The target was a HEAT repeat protein from Streptomyces, or possibly one domain of it. Its binding site was a largely helical surface that mixed aromatic and aliphatic side chains with charged ones, and the binder was a nanobody of 119 residues.

Target sequence: MAADPSPALGEALRHLARAVGRYEDDASYADGHDRWALYRAAMDTPAALPFLFDAVSLEPDGPLASGVVGDVLERVPGDERERWVGILPPAVRGFSARRARDLGVLESLEQGAVPAAAVDDLIDGWSDWLQGRAVGATADQDVLRVVSRKGRTKRIRQAAVDALRHR

Starting nanobody: EVQLVESGGGLVQPGGSLRLSCAASGRTLDNYLFGWFRQAPGQEREFVALIDWDDGYADYSDSAKGRFTISRDNAKNTVYLQMNSLKPEDTGVYFCAAWRFGRRGEFYWGQGTQVTVSS

Computed backbone of the complex, before any changes:
């Protein structure tokens, strides 16, 4: 599990550490949890995001890289999400791309830009994650009625019913 | 903390099959992704497959597509990798991992199980 970073990753980590004010001459970053702490700090430092991108693109720990990208997708504009998904290995890329698209749908629901007829047509293809999050994202009662009827699980359908009653 | 224990590895002839298990314990697994990875000697550890614990969505590397199936049993807190049509290049140590997509740096590795495909 612990292994010294490649030379390229080591250099990228040093640049990232400087960008977030955490540079240490002797830091090896062989432990993925030490790298995570650095990546986490970078997410709170917008000027560090390009350095974070470079480091994560070289990250050998797939779960670690996947987790970081998942957090970043919620912090960047929708038009940057495909780029961040693209640095992940193919086996994770499908899931990550699905989540990026789901986030876009949630943003459209928040804006009132998705008619209930479109939701009715599309909801069977939505992930459980998206169906559940849609209840909190939409103010459109007709969308909520669709979710209350077509939501995949009892929990999702009941959440939509509860949201309709709080009007 | 999540603890992961792999089992089911072994020696098998080309064309054979194996089923790996990854038993998880320590806490509830809602919102976790699970993955299988493998590492051949002298090579980097690579993704083989993942599954979303909550809804069962699965994805695969190109080399695994069509031959391997990842699945889970929520009641047993266990993830499986069914490996069919095994080839010598599938030889390696197979690791189970669990993590959250986007939260707290919660990622965990199992100790690995050896798979050897040899005539």
């Amino acid at each position: 599990m612990a292994a010294d970073p490649s030379p390229a990753l080591g250099e990228a980590l040093r640049h990232l550490a400087r960008a977030v004010g955490r540079y240490e001459d002797d830091a090896s970053y062989a432990d993925g949890h030490d790298r995570w702490a650095l990546y986490r700090a970078a997410m709170d430092t917008p000027a560090a995001l390009p350095f974070l991108f470079d480091a994560v693109s070289l990250e050998p720990d797939g779960p670690l890289a996947s987790g970081v990208v998942g957090d970043v997708l919620e912090r960047v504009p929708g038009d940057e999400r495909e780029r961040w998904v693209g640095i992940l290995p193919p086996a994770v890329r499908g899931f990550s791309a699905r989540r990026a698209r789901d986030l876009g749908v949630l943003e459209s629901l928040e804006q009132g830009a998705v008619p209930a007829a479109a939701v009715d047509d599309l909801i069977d293809g939505w992930s459980d994650w998206l169906q559940g999050r849609a209840v909190g994202a939409t103010a459109d009662q007709d969308v909520l009625r669709v979710v209350s009827r077509k939501g995949r699980t009892k929990r999702i359908r009941q959440a939509a019913v509860d949201a309709l009653r709080h009007r | 903390e999540v603890q992961l224990v792999e089992s089911g590895g072994g020696l098998v002839q080309p064309g054979g099959s194996l089923r790996l298990s990854c038993a998880a314990s320590g806490r509830t697994l809602d919102n976790y992704l699970f993955g299988w990875f493998r590492q051949a000697p002298g090579q980097e550890r690579e993704f083989v497959a993942l599954i979303d614990w909550d809804d069962g969505y699965a994805d695969y590397s190109d080399s695994a597509k069509g031959r391997f199936t990842i699945s889970r049993d929520n009641a047993k807190n266990t993830v499986y990798l069914q490996m069919n049509s095994l080839k010598p290049e599938d030889t390696g140590v197979y690791f189970c991992a669990a993590w959250r997509f986007g939260r707290r740096g919660e990622f965990y590795w199992g100790q690995g199980t050896q798979v050897t495909v040899s005539s």

Residues are numbered sequentially along each chain, not by an antibody scheme. All structures and binding effects here are computed estimates that would need experimental confirmation.

In the starting model, the binder's L33 in CDR1 and L50, D52 and Y57 in CDR2 gathered around target F95, while its D55 formed a salt bridge with target R98. From CDR3, W99 lay on target P63 and S66, F101 reached target G70 and F95, and F107 rested against target H33, W36 and L64. Framework residues F37, F47 and W109 extended the interface. This sequence was the first working design, and each variant was made from, and compared with, the working design of the moment.

The F101V+G105S+F107I variant was predicted to bind the target far worse. Binder F101 had packed against target S66, G70, F95, S96 and R99, and F107 against target G32, H33, W36 and L64, whereas G105 only grazed target W36. The variant had no reliable docked position. Replacing both rings with smaller, branched side chains may have cost too much packing, but the three CDR3 mutations could not be judged separately.

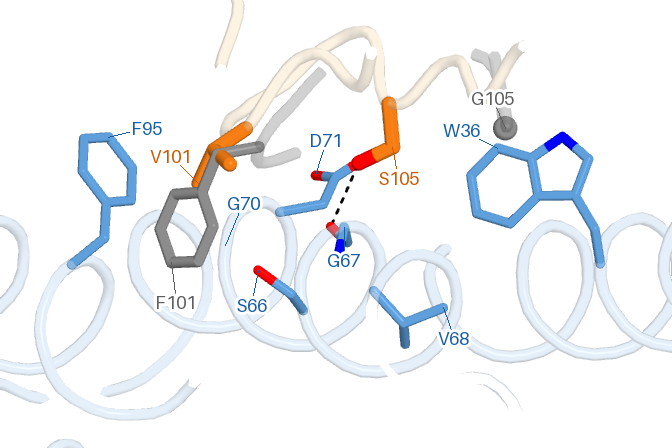
F101V and G105S near target W36, G67, G70 and F95, with old side chains in gray, new ones in orange and target residues in blue. Each close-up shows one of several predicted models, with close polar atoms joined by dashes; only those that persist from model to model count as bonds in the text.

Bearing R104H+F107M, the binder was expected to bind much less strongly. Its R104 had only brushed target W36, so the larger known contact at stake was that of F107. Methionine is hydrophobic but more flexible than a phenyl ring and differently shaped. No dependable complex emerged to show which mutation was responsible.

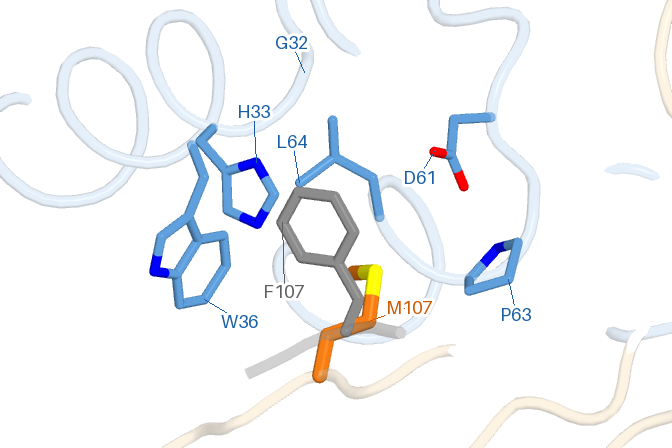
F107M beside target G32, H33, W36 and L64.

Adding R100P+F101L+F107P made the modelled binding far weaker. Binder R100 had hardly met target G67, but proline restricts the backbone, and here two prolines entered CDR3 as both phenylalanines left. The loop may have been reshaped, although no trustworthy arrangement of the complex was available to confirm this.

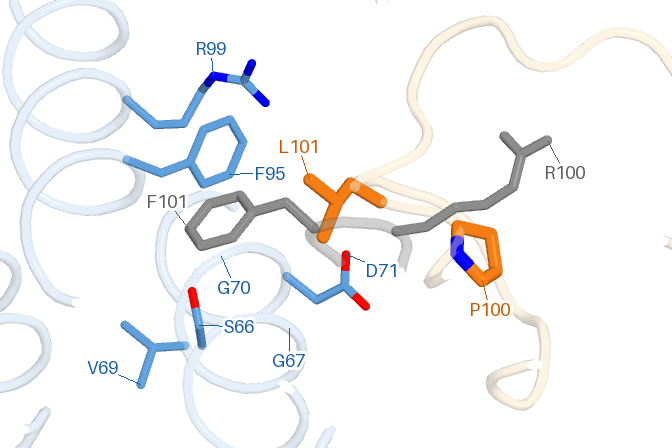
F101L and R100P near target G67, G70, F95 and R99.

The model suggested that F101S hindered recognition of the target. Serine made a hydrogen bond to target R99 but gave up the ring's packing across the target surface from S66 and G70 to F95. A small polar side chain apparently could not repay the loss of so much buried surface.

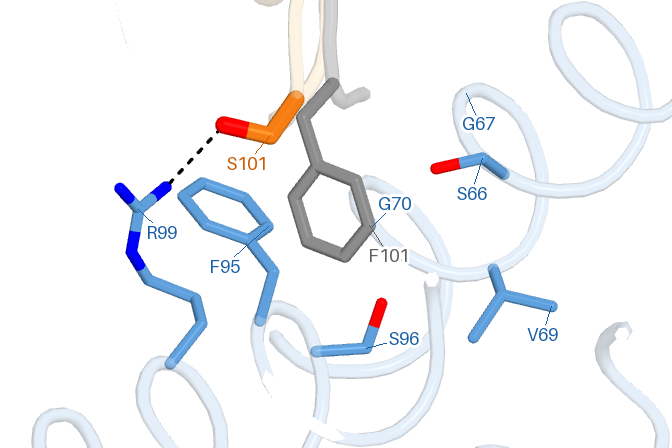
F101S among target S66, G70, F95, S96 and R99.

The computed effect of F107I on binding was strongly negative. This mutation alone left the binder without a credible placement. Isoleucine kept the hydrophobic character of the residue that had lain on target H33, W36 and L64, so the position evidently demanded more than that, perhaps a particular shape or backbone geometry.

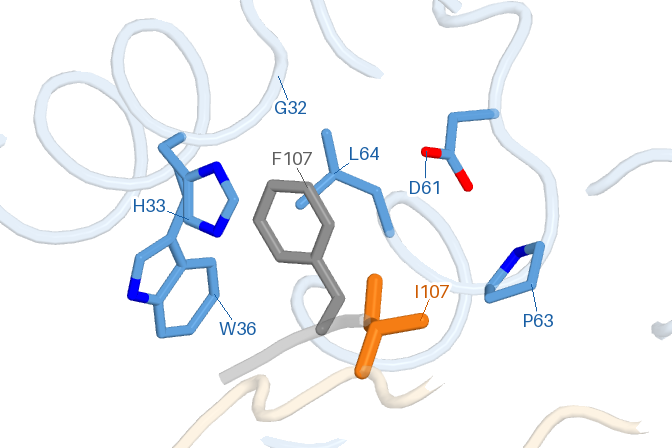
F107I next to target H33, W36, P63 and L64.

The W99H+F107S variant was, by prediction, a much weaker binder than the working design. Binder W99 had packed on target P63 and S66 and hydrogen-bonded to the latter. Histidine offered a smaller ring there, and serine at 107 offered little to cover target W36 and L64. With two packing residues changed together and the docking uncertain, the loss could not be apportioned.

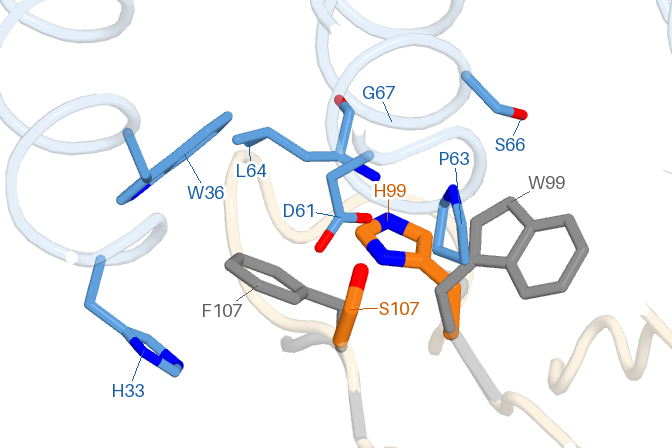
F107S and W99H laid onto the earlier design's pose, near target H33, W36, P63 and S66.

The A97M variant probably bound far worse, according to the calculation. Binder A97, at the base of CDR3, had made only marginal contact with target P63, yet the methionine variant could not be docked with confidence. A light contact need not mean spare room, and the longer side chain may have crowded the interface or the loop's own base.

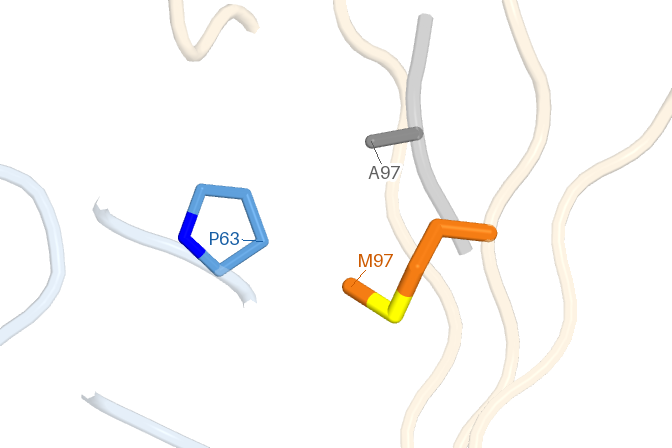
A97M beside target P63.

With A97M+R104I, the binder was again predicted to bind much less strongly, and it found no settled position on the target. The second mutation put a hydrophobic side chain where binder R104 had skimmed target W36. Since A97M was damaging by itself, the result showed only that isoleucine at 104 did not rescue it.

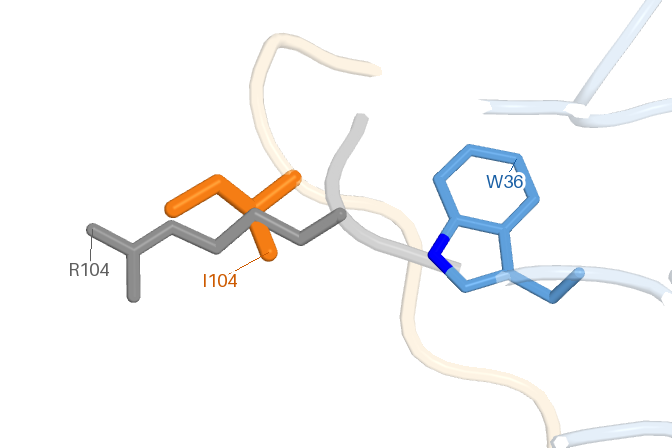
R104I laid onto the earlier design's pose, beside target W36.

Introducing R104S+F107P was expected to make binding tighter. Where arginine had scarcely engaged the target, binder S104 hydrogen-bonded to target R40 and D71, also reaching D71 through its backbone. P107 packed on target P63 and L64 in place of the phenylalanine's wider contact. Binder E106 now packed on and hydrogen-bonded to target H33, and F101 gained target V69, although W109 lost its packing on target M1.

The small serine and rigid proline plausibly let CDR3 settle differently. F107P had also appeared in an unsuccessful combination, so its value may have depended on its neighbours. Both mutations were carried into the new working design.

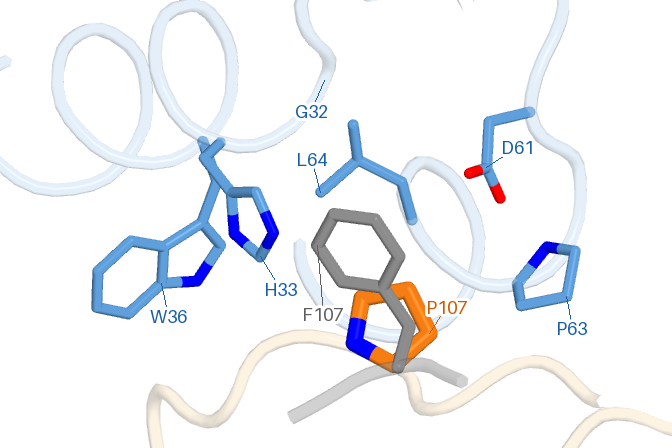
F107P near target H33, W36, P63 and L64.

Modelling indicated that D59S+S104Y greatly hindered recognition. In CDR2, S59 gained a hydrogen bond to the backbone of target A91, which the aspartate had barely approached, and binder D52 gained a salt bridge to target R98. Y104, however, lost the serine's bonds to target R40 and D71 and merely grazed W36, while binder F101 lost target V69 and L73. The likeliest reading was that tyrosine was too bulky to occupy the serine's polar niche, though neither mutation was tested alone.

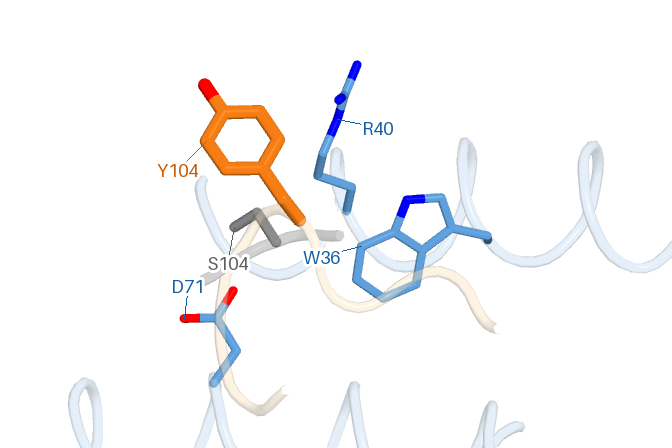
S104Y with target W36, R40 and D71.

The predicted effect of W99H+G102Q was sharply negative, and no convincing complex was obtained. Binder G102 had formed a backbone-to-backbone hydrogen bond with target G67, a close approach that glycine permits easily. Glutamine might have disturbed it, but the loss of the W99 indole from target P63 and S66 was an equally reasonable explanation.

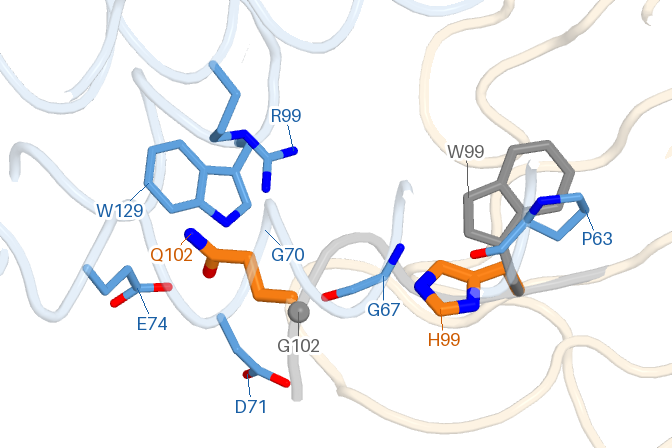
G102Q and W99H laid onto the earlier design's pose, near target P63, G67, E74 and W129.

Built from the same working design, the F101H variant was the stronger binder in the model. Histidine kept the packing on target G70, F95, S96 and R99 and added a hydrogen bond to S96, while giving up target S66, V69 and L73. Binder R103 gained a salt bridge to target D44 and packed on D71, though it lost its backbone bond to D71 and came close to the like charge of target R40. Binder S104 lost its bond to R40.

Unlike serine, histidine supplied a polar group while retaining a ring's bulk, which may explain their different outcomes. F101H joined the working design.

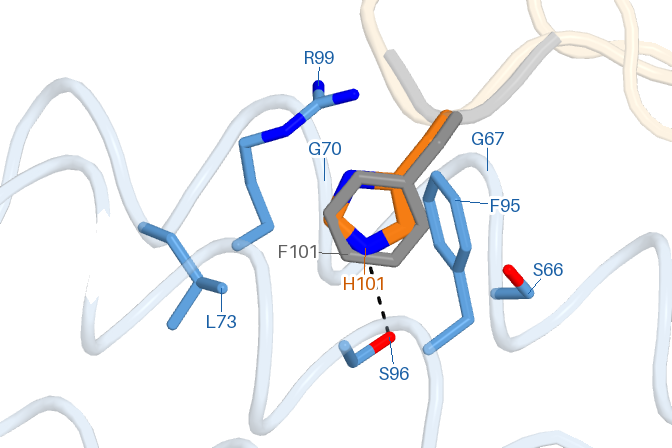
F101H among target G70, F95, S96 and R99.

The Y57G variant was computed to bind far worse. The tyrosine in CDR2 had packed on target F95 and R98, partners well suited to an aromatic ring. Glycine removed that surface and probably loosened the loop, and the binder no longer docked reliably.

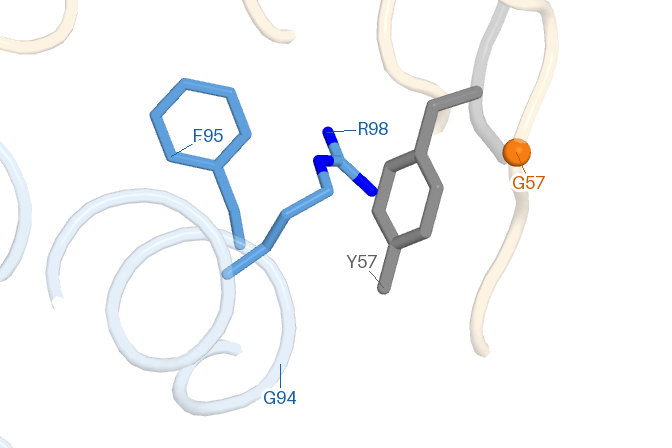
Y57G beside target G94, F95 and R98.

Carrying H101L+G105S, the binder was expected to bind much less strongly. Leucine could not reproduce the side-chain hydrogen bond of binder H101 to target S96, and serine added bulk where G105 lay lightly against target W36, P63 and G67. The complex was too uncertain to distinguish these effects, although both variants containing G105S had now fared badly.

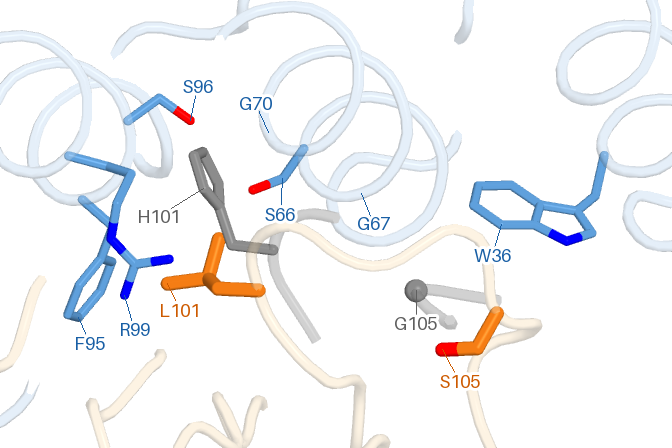
H101L and G105S near target W36, G67, F95 and S96.

Adding L50V+G102E weakened the predicted binding. Binder V50 packed on target F95, whereas the leucine had by then only skirted target A91 and V92, and binder F37 gained contact with V92. E102 hydrogen-bonded to target W129, but it lost the glycine's backbone bond to target G67 and placed a negative charge near target E74. Binder R103 also lost a salt bridge to target D71. The repulsion and lost polar contacts seemed to outweigh the new packing.

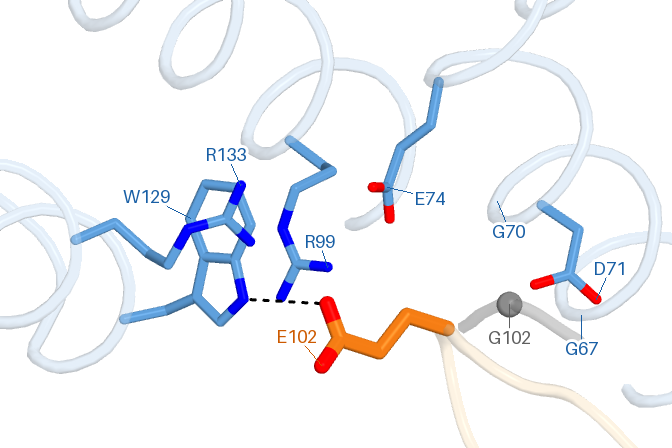
G102E near target G67, D71, E74 and W129.

The model suggested that L50I+H101L+E106P enhanced recognition. Binder I50 packed on target V92 and F95, improving on the leucine's glancing contact. L101 gave up target S96 but packed on S66, G70, F95 and R99 and made a backbone hydrogen bond to R99. P106 kept the glutamate's packing on target H33 and W36 without its hydrogen bond to H33.

Elsewhere, binder D59 gained packing on target F95 as D52 lost it, and S104 settled against target G67 as G102 lost its backbone bond there. Binder R103 regained its backbone bond to target D71 and was no longer close to target R40. Leucine at 101 had been part of two poor variants, so context apparently mattered, and no single mutation could take the credit. All three entered the working design.

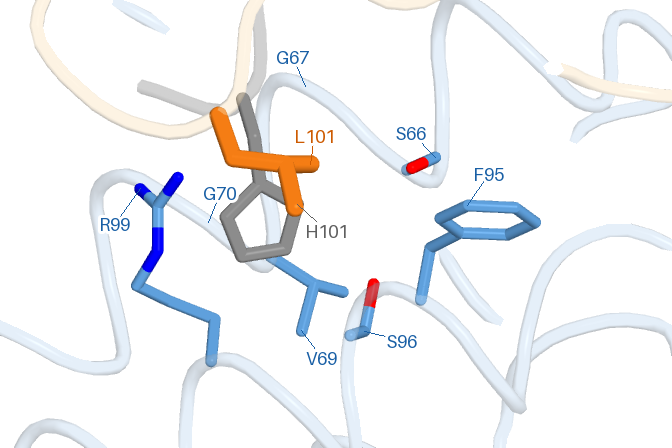
H101L among target S66, G70, F95 and R99.

The computed effect of A58T was essentially neutral. Alanine and threonine at this CDR2 position both made only fleeting contact with target F95, so the added atoms apparently had little to engage. The mutation was not kept.

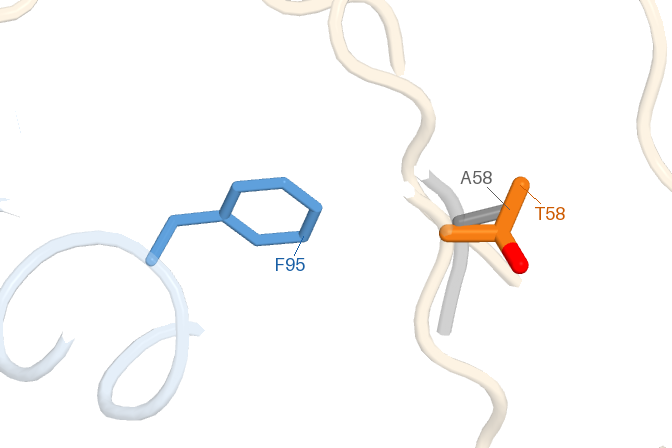
A58T near target F95.

The W99L+R100Q variant, set against the working design, was predicted to be a far weaker binder, with no well-defined position on the target. Leucine lacked the indole's broad face for target P63 and its hydrogen bond to target S66, while binder R100 had been at most lightly involved with target G67. Every variant that replaced W99 had fared badly, which pointed to the tryptophan, although each also carried another mutation.

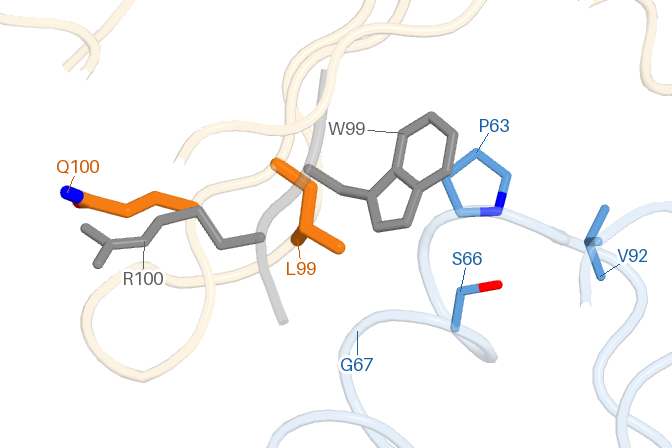
W99L and R100Q near target P63, S66 and G67.

The best design overall therefore differed from the start by L50I+F101L+R104S+E106P+F107P. It was predicted to bind far better than the starting nanobody, and its interface was modelled with confidence.

Final sequence: EVQLVESGGGLVQPGGSLRLSCAASGRTLDNYLFGWFRQAPGQEREFVAIIDWDDGYADYSDSAKGRFTISRDNAKNTVYLQMNSLKPEDTGVYFCAAWRLGRSGPPYWGQGTQVTVSS

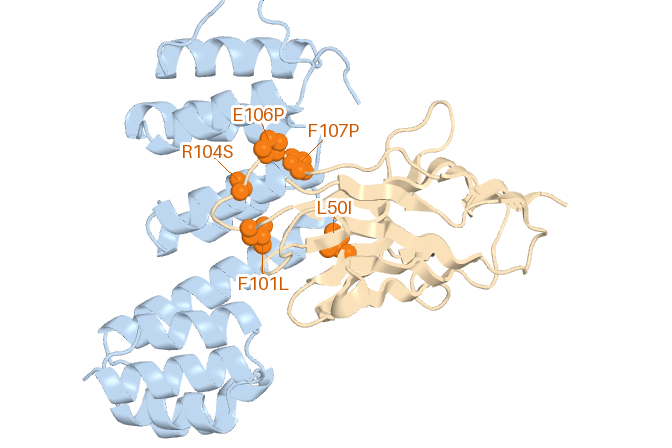
The whole final complex, with the target in pale blue, the binder in pale orange and the side chains that differ from the start as orange spheres.

Taken together, the predictions favored a binder that enclosed target F95 with hydrophobic side chains, namely L33, I50, L101 and especially the aromatic Y57, while its acidic D52 and D55 paired with target R98. Target P63 was covered by binder F37, W99 and W109, with the two tryptophans also hydrogen-bonding to target S66 and D61, respectively. Position 101 called for enough bulk to span target G70, F95 and R99, supplied by phenylalanine, histidine or, in a suitable context, leucine. Position 104 favored a small polar residue able to bond with target D71. In that setting, prolines at 106 and 107 suited the target patch formed by H33, W36, P63 and L64.

The predictions argued against lengthening binder A97, stripping the ring from Y57, shrinking 101 to serine or placing isoleucine at 107. Less directly, because these mutations came only in combinations, they favored keeping W99, leaving the glycines at 102 and 105, and avoiding both a bulky residue at 104 and a negative charge near target E74.